# Side-chain replacements in an antibody Fv against 7,8-dihydroneopterin aldolase

Target, 7,8-dihydroneopterin aldolase from Actinomycetota: MDEIRLRGLTVTGHHGVFEQEKREGQPFVIDATLGVDTREAARTDHLGDTVDYGALADELAEIVAGPSFDLIETLAERLAETALELAGVQWVEIVVHKPQAPIARQFADVAVKIRRERS

Starting Fv: VH: QVQLQQPGAEVVKPGASVRLSCKASGYTFTSSSINWVKQRPGQGLEWIGNIFPGFGMTNHNEKFKSKATLTADTSSSTAYMQLSSLTSDDSAVYYCARGAPGDFALDYWGQGTTLTVSS VL: DVQMTQSPASLSVSVGETVTITCRASENIEFFLAWYQQKQGKSPQLLVYAADILAAGVPSRFSGSGSGTQYSLKINSLQSEDFGSYYCQHAFFSSSTFGSGTKLEIK

Computed backbone of the complex, before any changes:
């Protein structure tokens, strides 16, 4: 199956359990991979026959910037649900990166990766 | 070895602008923030703002929002602070410091640039 | 914005004494508090982060404590190299506030 990939979508969000996270926010980085069949869009060359990844980026950004969730697992689930509502998307892989997670240890990144399919 | 290198002194005239530099080495420049701190002679520390070069995000103490512009050049691992409309009140030592991910403490400091605003 | 009230403004003490410096935050800042030491003519240096964790190389006579809105830096058995200025700091992603500082002088 063909894929559409949106990588590095960076948005300030307020997700986390600490009051400071909920108040001030921090950067989150989203990767989304969509399982699609691109052949019909390629045949017709019509925007209406493909996934509008610009509109998807806007919708995902709104969720990341929106109401706070305590867990990035919950955020990832909501992003996957939104991506699967788009016509033609058969499955989605979401990675939520929280590189500034408030952990008093040295680390490079904290991320959650999920895959969801149409039932 | 983490190092933040700043020029030792700058002398400028009232009304001018100046751009202070902070060259980072010994770590991945995009993994941490660079913070700017003002200290007038005999006075305490005052946070000006930060930049997260990996995300292209900046934040300011409200007091300095119109005074200071924070930028970074990832290719040279250098952060910059431009101070505008200089007055004698801007005469101070200006430090850059690295903010650690997760706890946001300033774990490494430059030696400071002494800015003198004089006719 | 968080306001930080640091006390005392100065202390005159002798080597061997125990010193406590306090900071009060205007709101709950959880563990997002650090302490710095600044010797005359030098850059500040991190002593404590996350309220109670010593930075690398800091002697065990230093300790941080506190939670919520009340935080302390304690120096047991003060040494001659400990004289200088001390600052607390609240910091997170988009904001930071330093306390006004405490000057620790030899008696």
């Amino acid at each position: 199956m063909d894929e559409i990939r949106l990588r590095g979508l960076t948005v300030t969000g307020h997700h986390g359990v600490f009051e400071q996270e909920k108040r001030e926010g921090q950067p989150f980085v989203i990767d989304a991979t969509l399982g699609v069949d691109t052949r019909e869009a390629a045949r017709t060359d019509h925007l209406g026959d493909t996934v509008d990844y610009g509109a998807l980026a806007d919708e995902l950004a709104e969720i990341v910037a929106g109401p706070s969730f305590d867990l990035i697992e919950t955020l990832a689930e909501r992003l996957a649900e939104t991506a699967l509502e788009l016509a033609g998307v058969q499955w989605v892989e979401i990675v939520v990166h929280k590189p500034q997670a408030p952990i008093a240890r040295q680390f490079a990144d904290v991320a959650v990766k999920i895959r969801r399919e149409r039932s | 070895q983490v190092q933040l290198q700043q020029p030792g002194a700058e002398v400028v005239k009232p009304g001018a602008s100046v751009r202070l530099s902070c060259k980072a080495s010994g770590y991945t420049f995009t993994s941490s923030s660079i913070n700017w701190v003002k200290q007038r002679p005999g006075q305490g520390l005052e946070w000006i703002g930060n930049i997260f070069p990996g995300f292209g995000m900046t934040n300011h103490n409200e007091k300095f929002k119109s005074k200071a512009t924070l930028t970074a050049d990832t290719s040279s691992s250098t952060a910059y602070m431009q101070l505008s409309s200089l007055t004698s009140d801007d005469s101070a030592v200006y430090y850059c410091a690295r903010g650690a991910p997760g706890d946001f403490a300033l774990d490494y400091w430059g030696q400071g640039t002494t800015l003198t605003v004089s006719s | 914005d968080v306001q930080m009230t640091q006390s005392p403004a100065s202390l005159s003490v002798s080597v061997g004494e125990t010193v406590t410096i306090t900071c009060r935050a205007s709101e709950n800042i959880e563990f997002f508090l650090a302490w710095y030491q600044q010797k005359q003519g030098k850059s500040p240096q991190l002593l404590v982060y996350a309220a109670d964790i010593l930075a690398a190389g800091v002697p065990s006579r230093f300790s941080g404590s506190g939670s919520g809105t009340q935080y302390s830096l304690k120096i047991n058995s003060l040494q001659s190299e400990d004289f200088g200025s001390y600052y607390c700091q609240h910091a997170f992603f988009s904001s930071s506030t330093f306390g006004s500082g405490t000057k620790l002088e030899i008696k």

The site spans target F18 to V29, including a short helix, together with strand residues T10 and T12 and the P99–F107 loop. Binder residues carry a VH or VL prefix and are numbered sequentially along each chain; unprefixed residues belong to the target. All structures and changes in affinity are computational estimates, not measurements.

## VH M57L + VL E30D + VL F93P

VH M57 rests on P27, and VL F93 covers G25–P27. VL E30 lies against F18 and E19 and hydrogen-bonds to the backbone of E19 and Q20. Together, the replacements are predicted to lower affinity sharply. No reliable pose emerges, though shortening the acid and removing the aromatic ring could each cost contacts.

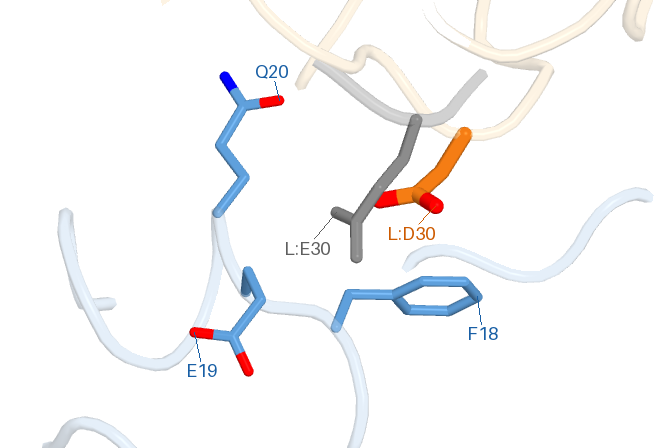
VL E30D beside F18, E19 and Q20, with the old side chain gray, the new one orange and the target blue. Only one of the repeated predictions is pictured each time, with dashes for its possible hydrogen bonds; the description keeps to bonds found in a majority of the models.

## VH M57Y

This replacement exchanges the flexible methionine on P27 for a rigid ring. Predicted binding trails that of the running best. The tyrosine only grazes T12 and P27. VH F104 gains P102, but VL F31 loses it, and VL S94 and VL S95 lose their backbone hydrogen bonds to E24. A poorly fitting ring may shift the whole Fv.

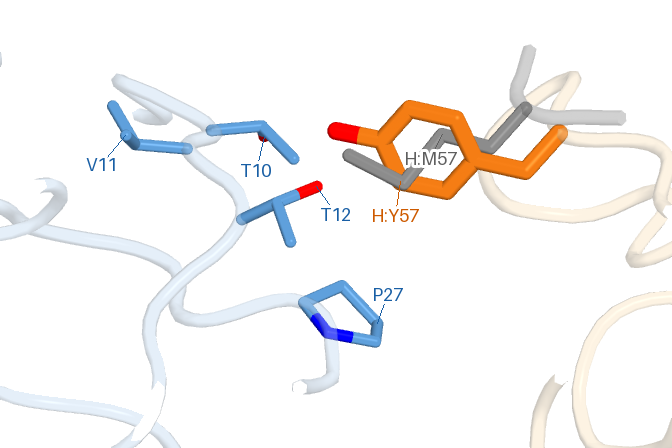
VH M57Y with T10, V11, T12 and P27.

## VH M57Y + VH G102I + VL S94R

VH M57 contacts P27, VH G102 skims Q100–I103 and F107, and VL S94 hydrogen-bonds to E24. Compared with the running best, the variant shows a large predicted loss of affinity. Its placement is uncertain. The tyrosine is already unfavorable alone, and isoleucine may crowd the target loop.

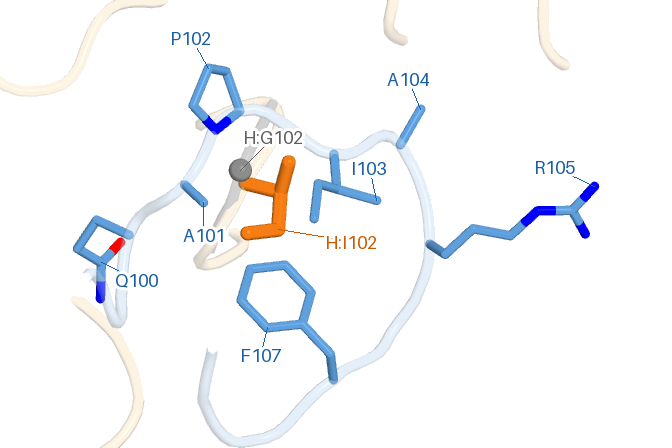
VH G102I, overlaid on the earlier pose, with Q100–R105 and F107.

## VH F52R + VH P101R + VL I29F

VH F52 lies against Q100, VH P101 brushes P99, Q100, I103 and F107, and VL I29 grazes Q20. The combination greatly lowers predicted affinity. Without a dependable structure the cause is unclear, although burying arginines near this largely uncharged stretch could be costly.

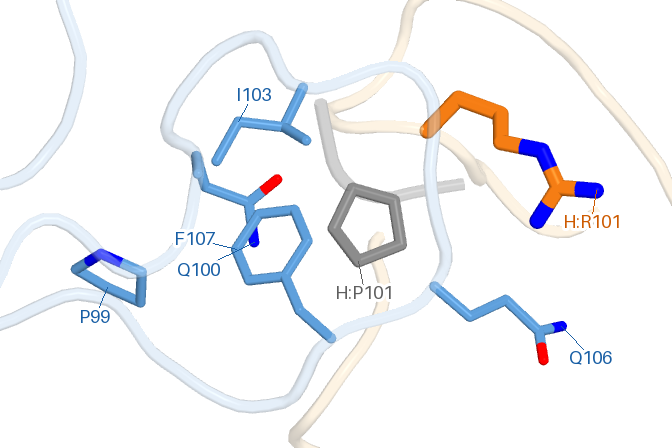
VH P101R, overlaid on the earlier pose, with P99, Q100, I103, Q106 and F107.

## VH P101V + VL H90F + VL F93Y

VH P101 borders the target loop, VL H90 contacts Q20, and VL F93 covers G25–P27. Modelled binding falls far behind that of the running best, and the pose is unresolved. Phenylalanine lacks histidine's hydrogen-bonding ability, but no single replacement can be blamed.

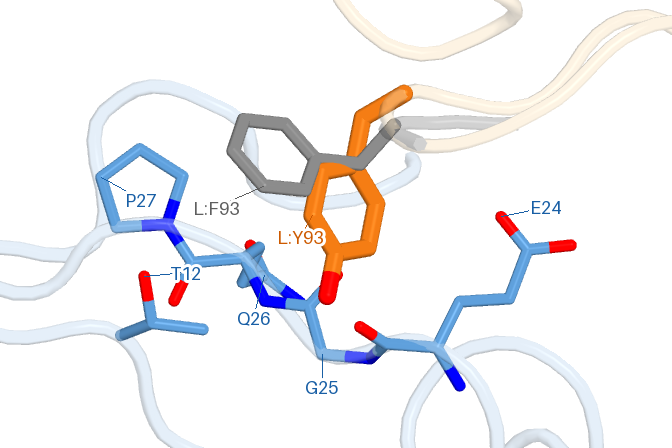
VL F93Y, overlaid on the earlier pose, with T12 and E24–P27.

## VH P101N + VH G102T + VL F92V

VH P101 and VH G102 lightly touch the target loop, while VL F92 spans Q20, E21 and E24. Relative to the running best, the variant shows a steep drop in computed affinity. No trustworthy complex results. Losing the proline–glycine pair may reshape CDR-H3, and valine offers less surface to the helix.

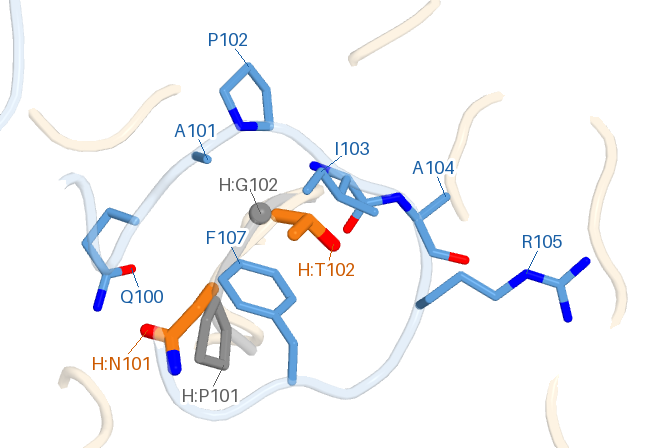
VH P101N + VH G102T, overlaid on the earlier pose, with Q100–R105 and F107.

## VH F55W + VL S94T + VL S95H

VH F55 sits among T10, P27, V29, P99 and Q100, and both serines hydrogen-bond to E24. These replacements are expected to weaken binding greatly. The binder cannot be placed with confidence; each new side chain is larger, so crowding is possible.

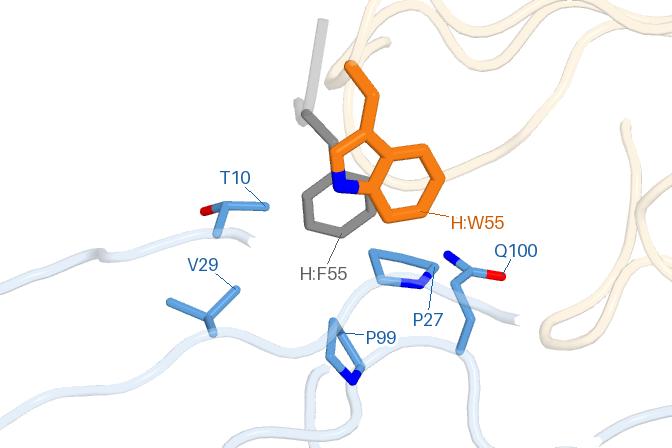
VH F55W with T10, P27, V29, P99 and Q100.

## VH P101F + VL F92Y + VL S94T

The original residues respectively skim the target loop, cover the helix and hydrogen-bond to E24. Predicted binding lies far below that of the running best, with no settled pose. Every replacement of VH P101 has come in a failing combination, suggesting, without isolating, a role for its rigid backbone.

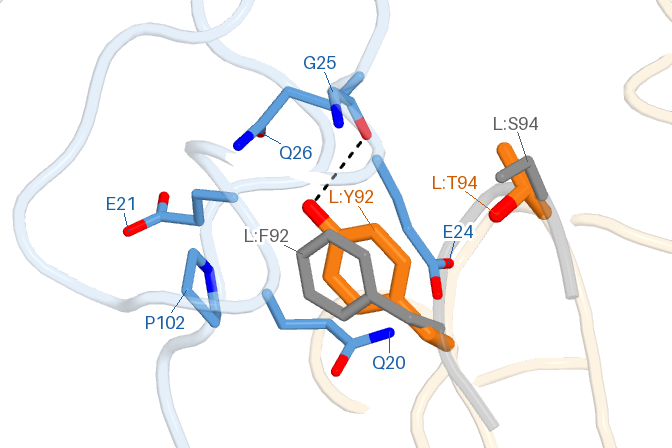
VL F92Y + VL S94T with Q20, E21, E24–Q26 and P102.

## VL S95G

VL S95 binds E24 through its hydroxyl and backbone. Against the running best, the variant shows a predicted loss of affinity. Glycine scarcely reaches E24, and VL S94 also loses its backbone hydrogen bond there. The serine probably both engages the carboxylate and steadies CDR-L3.

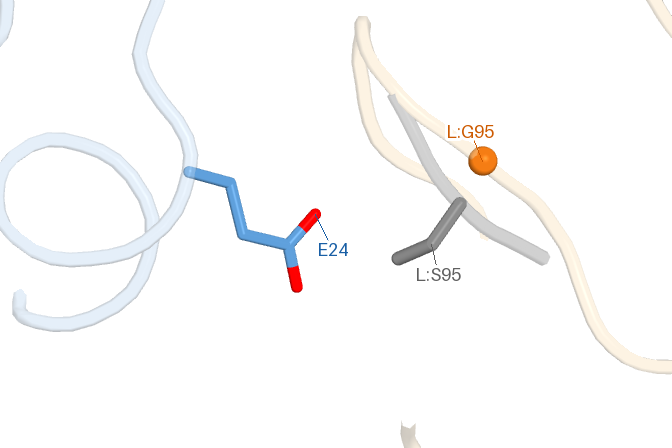
VL S95G beside E24.

## VH S32F

VH S32, in CDR-H1, has no persistent target contact. The replacement raises predicted affinity, and this variant becomes the running best. The phenylalanine makes no persistent contact either, so contacts do not explain the gain; it might support neighboring binder loops.

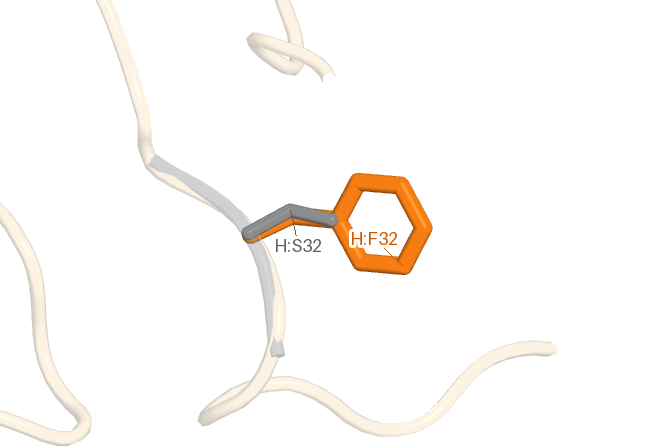
VH S32F, with no target residue close enough to draw.

## VH M57L + VL E30G + VL I53K

VH M57 contacts P27, VL E30 engages F18–Q20, and VL I53 grazes A104. Computed binding trails that of the running best. Leucine retains P27, but glycine gives up the glutamate's contacts, and lysine lies against A104 near the like charge of R105. VL F92 gains P102, while VH F55 loses T10 and VL F93 loses G25. Lost contacts and repulsion may both contribute.

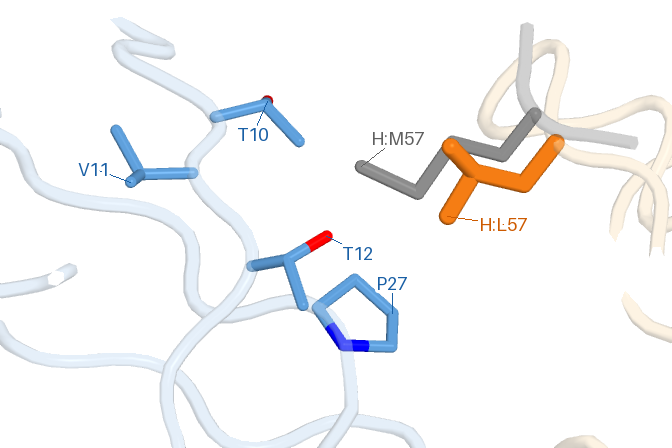
VH M57L with T10, V11, T12 and P27.

## VH F55W

In the running best, VH F55 rests against T10, P27 and P99. By comparison, the variant shows a large predicted loss of affinity. Tryptophan keeps those neighbors and adds Q100, so contacts alone do not account for the result. The larger ring may fit with strain.

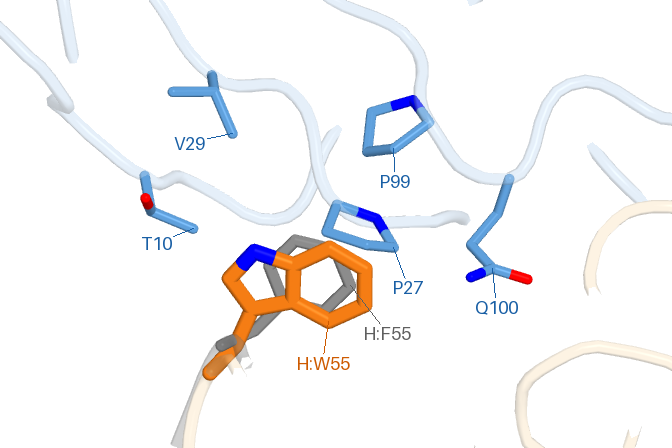
VH F55W with T10, P27, V29, P99 and Q100.

## VL Y49V + VL F93V + VL S95R

Framework residue VL Y49 brushes A104, VL F93 covers G25–P27, and VL S95 hydrogen-bonds to E24. The combination lowers predicted affinity. VL V49 loses contact, and VL V93 keeps only Q26. Despite its opposite charge, arginine hardly meets E24, and VL S94 loses its backbone bond there. Serine's geometry appears to matter more than charge.

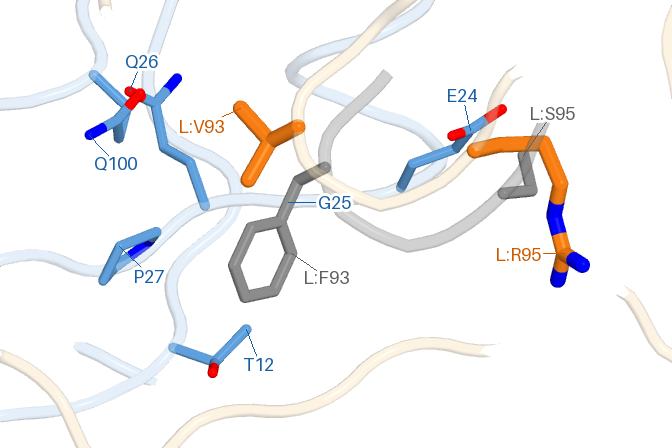
VL F93V + VL S95R with T12, E24–P27 and Q100.

## VL E27G + VL F92Y + VL S95N

VL E27 forms a salt bridge with R23, VL F92 covers the helix, and VL S95 binds E24. Modelled binding falls short of the running best's. Tyrosine gains a hydrogen bond to the G25 backbone but loses E21. The salt bridge disappears, asparagine only skims E24, and packing loosens at T10, F18 and G25. These losses probably outweigh the new bond.

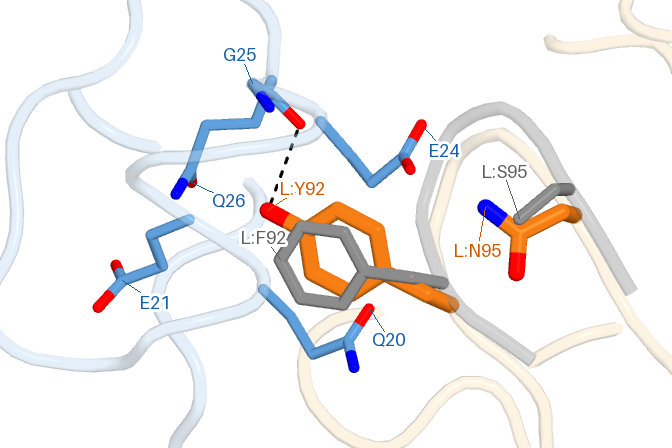
VL F92Y + VL S95N with Q20, E21 and E24–Q26.

## VH F55M + VL N28S + VL S94Y

VH F55 contacts T10, P27 and P99, VL N28 hydrogen-bonds to E19 and Q20, and VL S94 binds E24. Compared with the running best, predicted affinity is much lower. No credible pose is available, but disturbing these separate anchors together may be too costly.

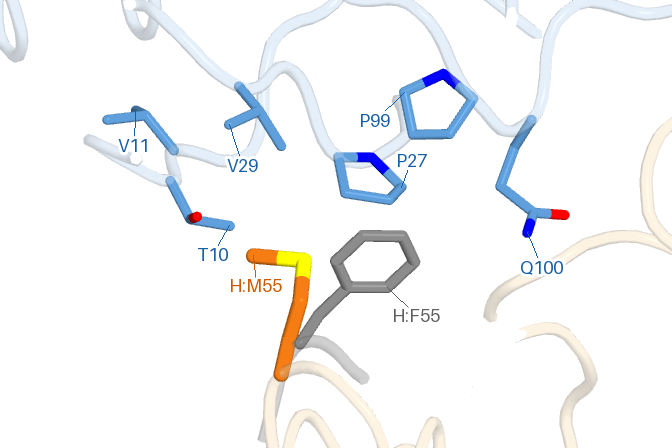
VH F55M, overlaid on the earlier pose, with T10, V11, P27, V29, P99 and Q100.

## VH F52Y + VH A100Q + VH D103P

VH F52 lies against Q100, VH A100 grazes that same residue, and VH D103 brushes A104. The replacements raise predicted affinity, making this variant the running best.

Tyrosine retains Q100, glutamine hydrogen-bonds to Q106, and proline settles against A104 and R105. VH F32 and VH P101 now contact Q106, and VH G102 forms a backbone-to-backbone hydrogen bond with I103. VL N28 loses its bond to Q20, VL F32 its contact with Q20, and VL F31 its contact with P102. A stiffer CDR-H3 fitting the target loop could explain the gain, although no replacement is isolated.

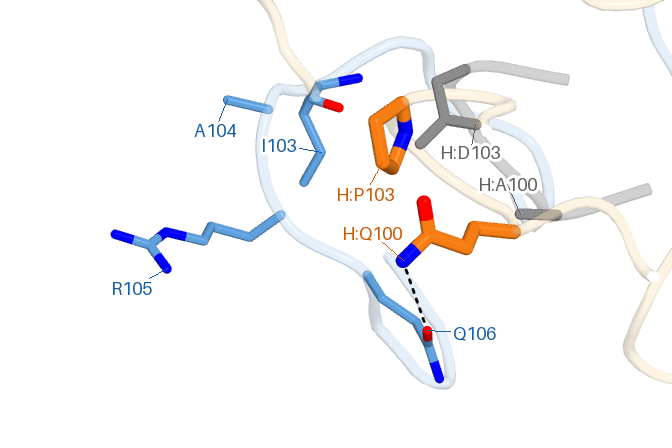
VH A100Q + VH D103P with I103–Q106.

## The final design and what the target favors

The overall best carries VH S32F + VH F52Y + VH A100Q + VH D103P. It has a confidently modelled interface and is predicted to bind far better than the starting Fv.

Final Fv: VH: QVQLQQPGAEVVKPGASVRLSCKASGYTFTSFSINWVKQRPGQGLEWIGNIYPGFGMTNHNEKFKSKATLTADTSSSTAYMQLSSLTSDDSAVYYCARGQPGPFALDYWGQGTTLTVSS VL: DVQMTQSPASLSVSVGETVTITCRASENIEFFLAWYQQKQGKSPQLLVYAADILAAGVPSRFSGSGSGTQYSLKINSLQSEDFGSYYCQHAFFSSSTFGSGTKLEIK

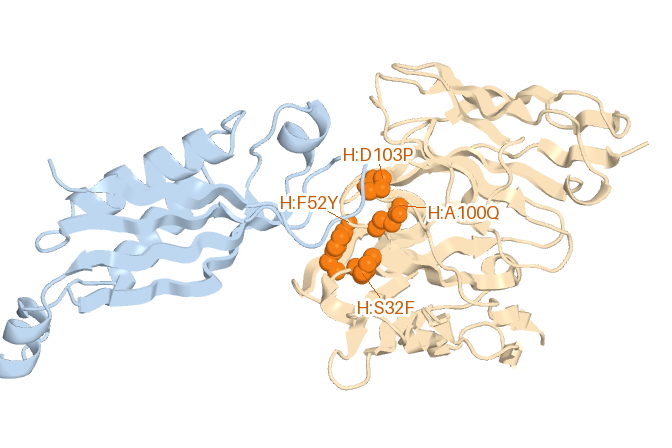
The final complex, with the target pale blue, the binder pale orange and the replaced side chains as orange spheres.

Along the target's P99–F107 loop, the predictions favor VH Q100 as a hydrogen-bond partner for Q106, with VH F32 alongside, and a compact proline–glycine–proline run at VH 101–103. Nearby, they favor tyrosine at VH 52 against Q100, phenylalanine at VH 55 against T10, P27 and P99, and methionine at VH 57 against P27.

On the helical side, the favored design keeps VL F31 and VL F32 against F18, VL F92 on the helix, and VL F93 over Q26 and P27. Its polar anchors are VL E27 with R23, VL H90 with Q20, and the small hydroxyls of VL S94 and VL S95 with E24.

The clearest replacements to avoid are tryptophan at VH 55, tyrosine at VH 57 and glycine at VL 95, each unfavorable alone. With less certainty, since they occur only in combinations, the predictions also disfavor replacing VH P101, enlarging VH G102 or VL S94, and placing a positive charge beside R105.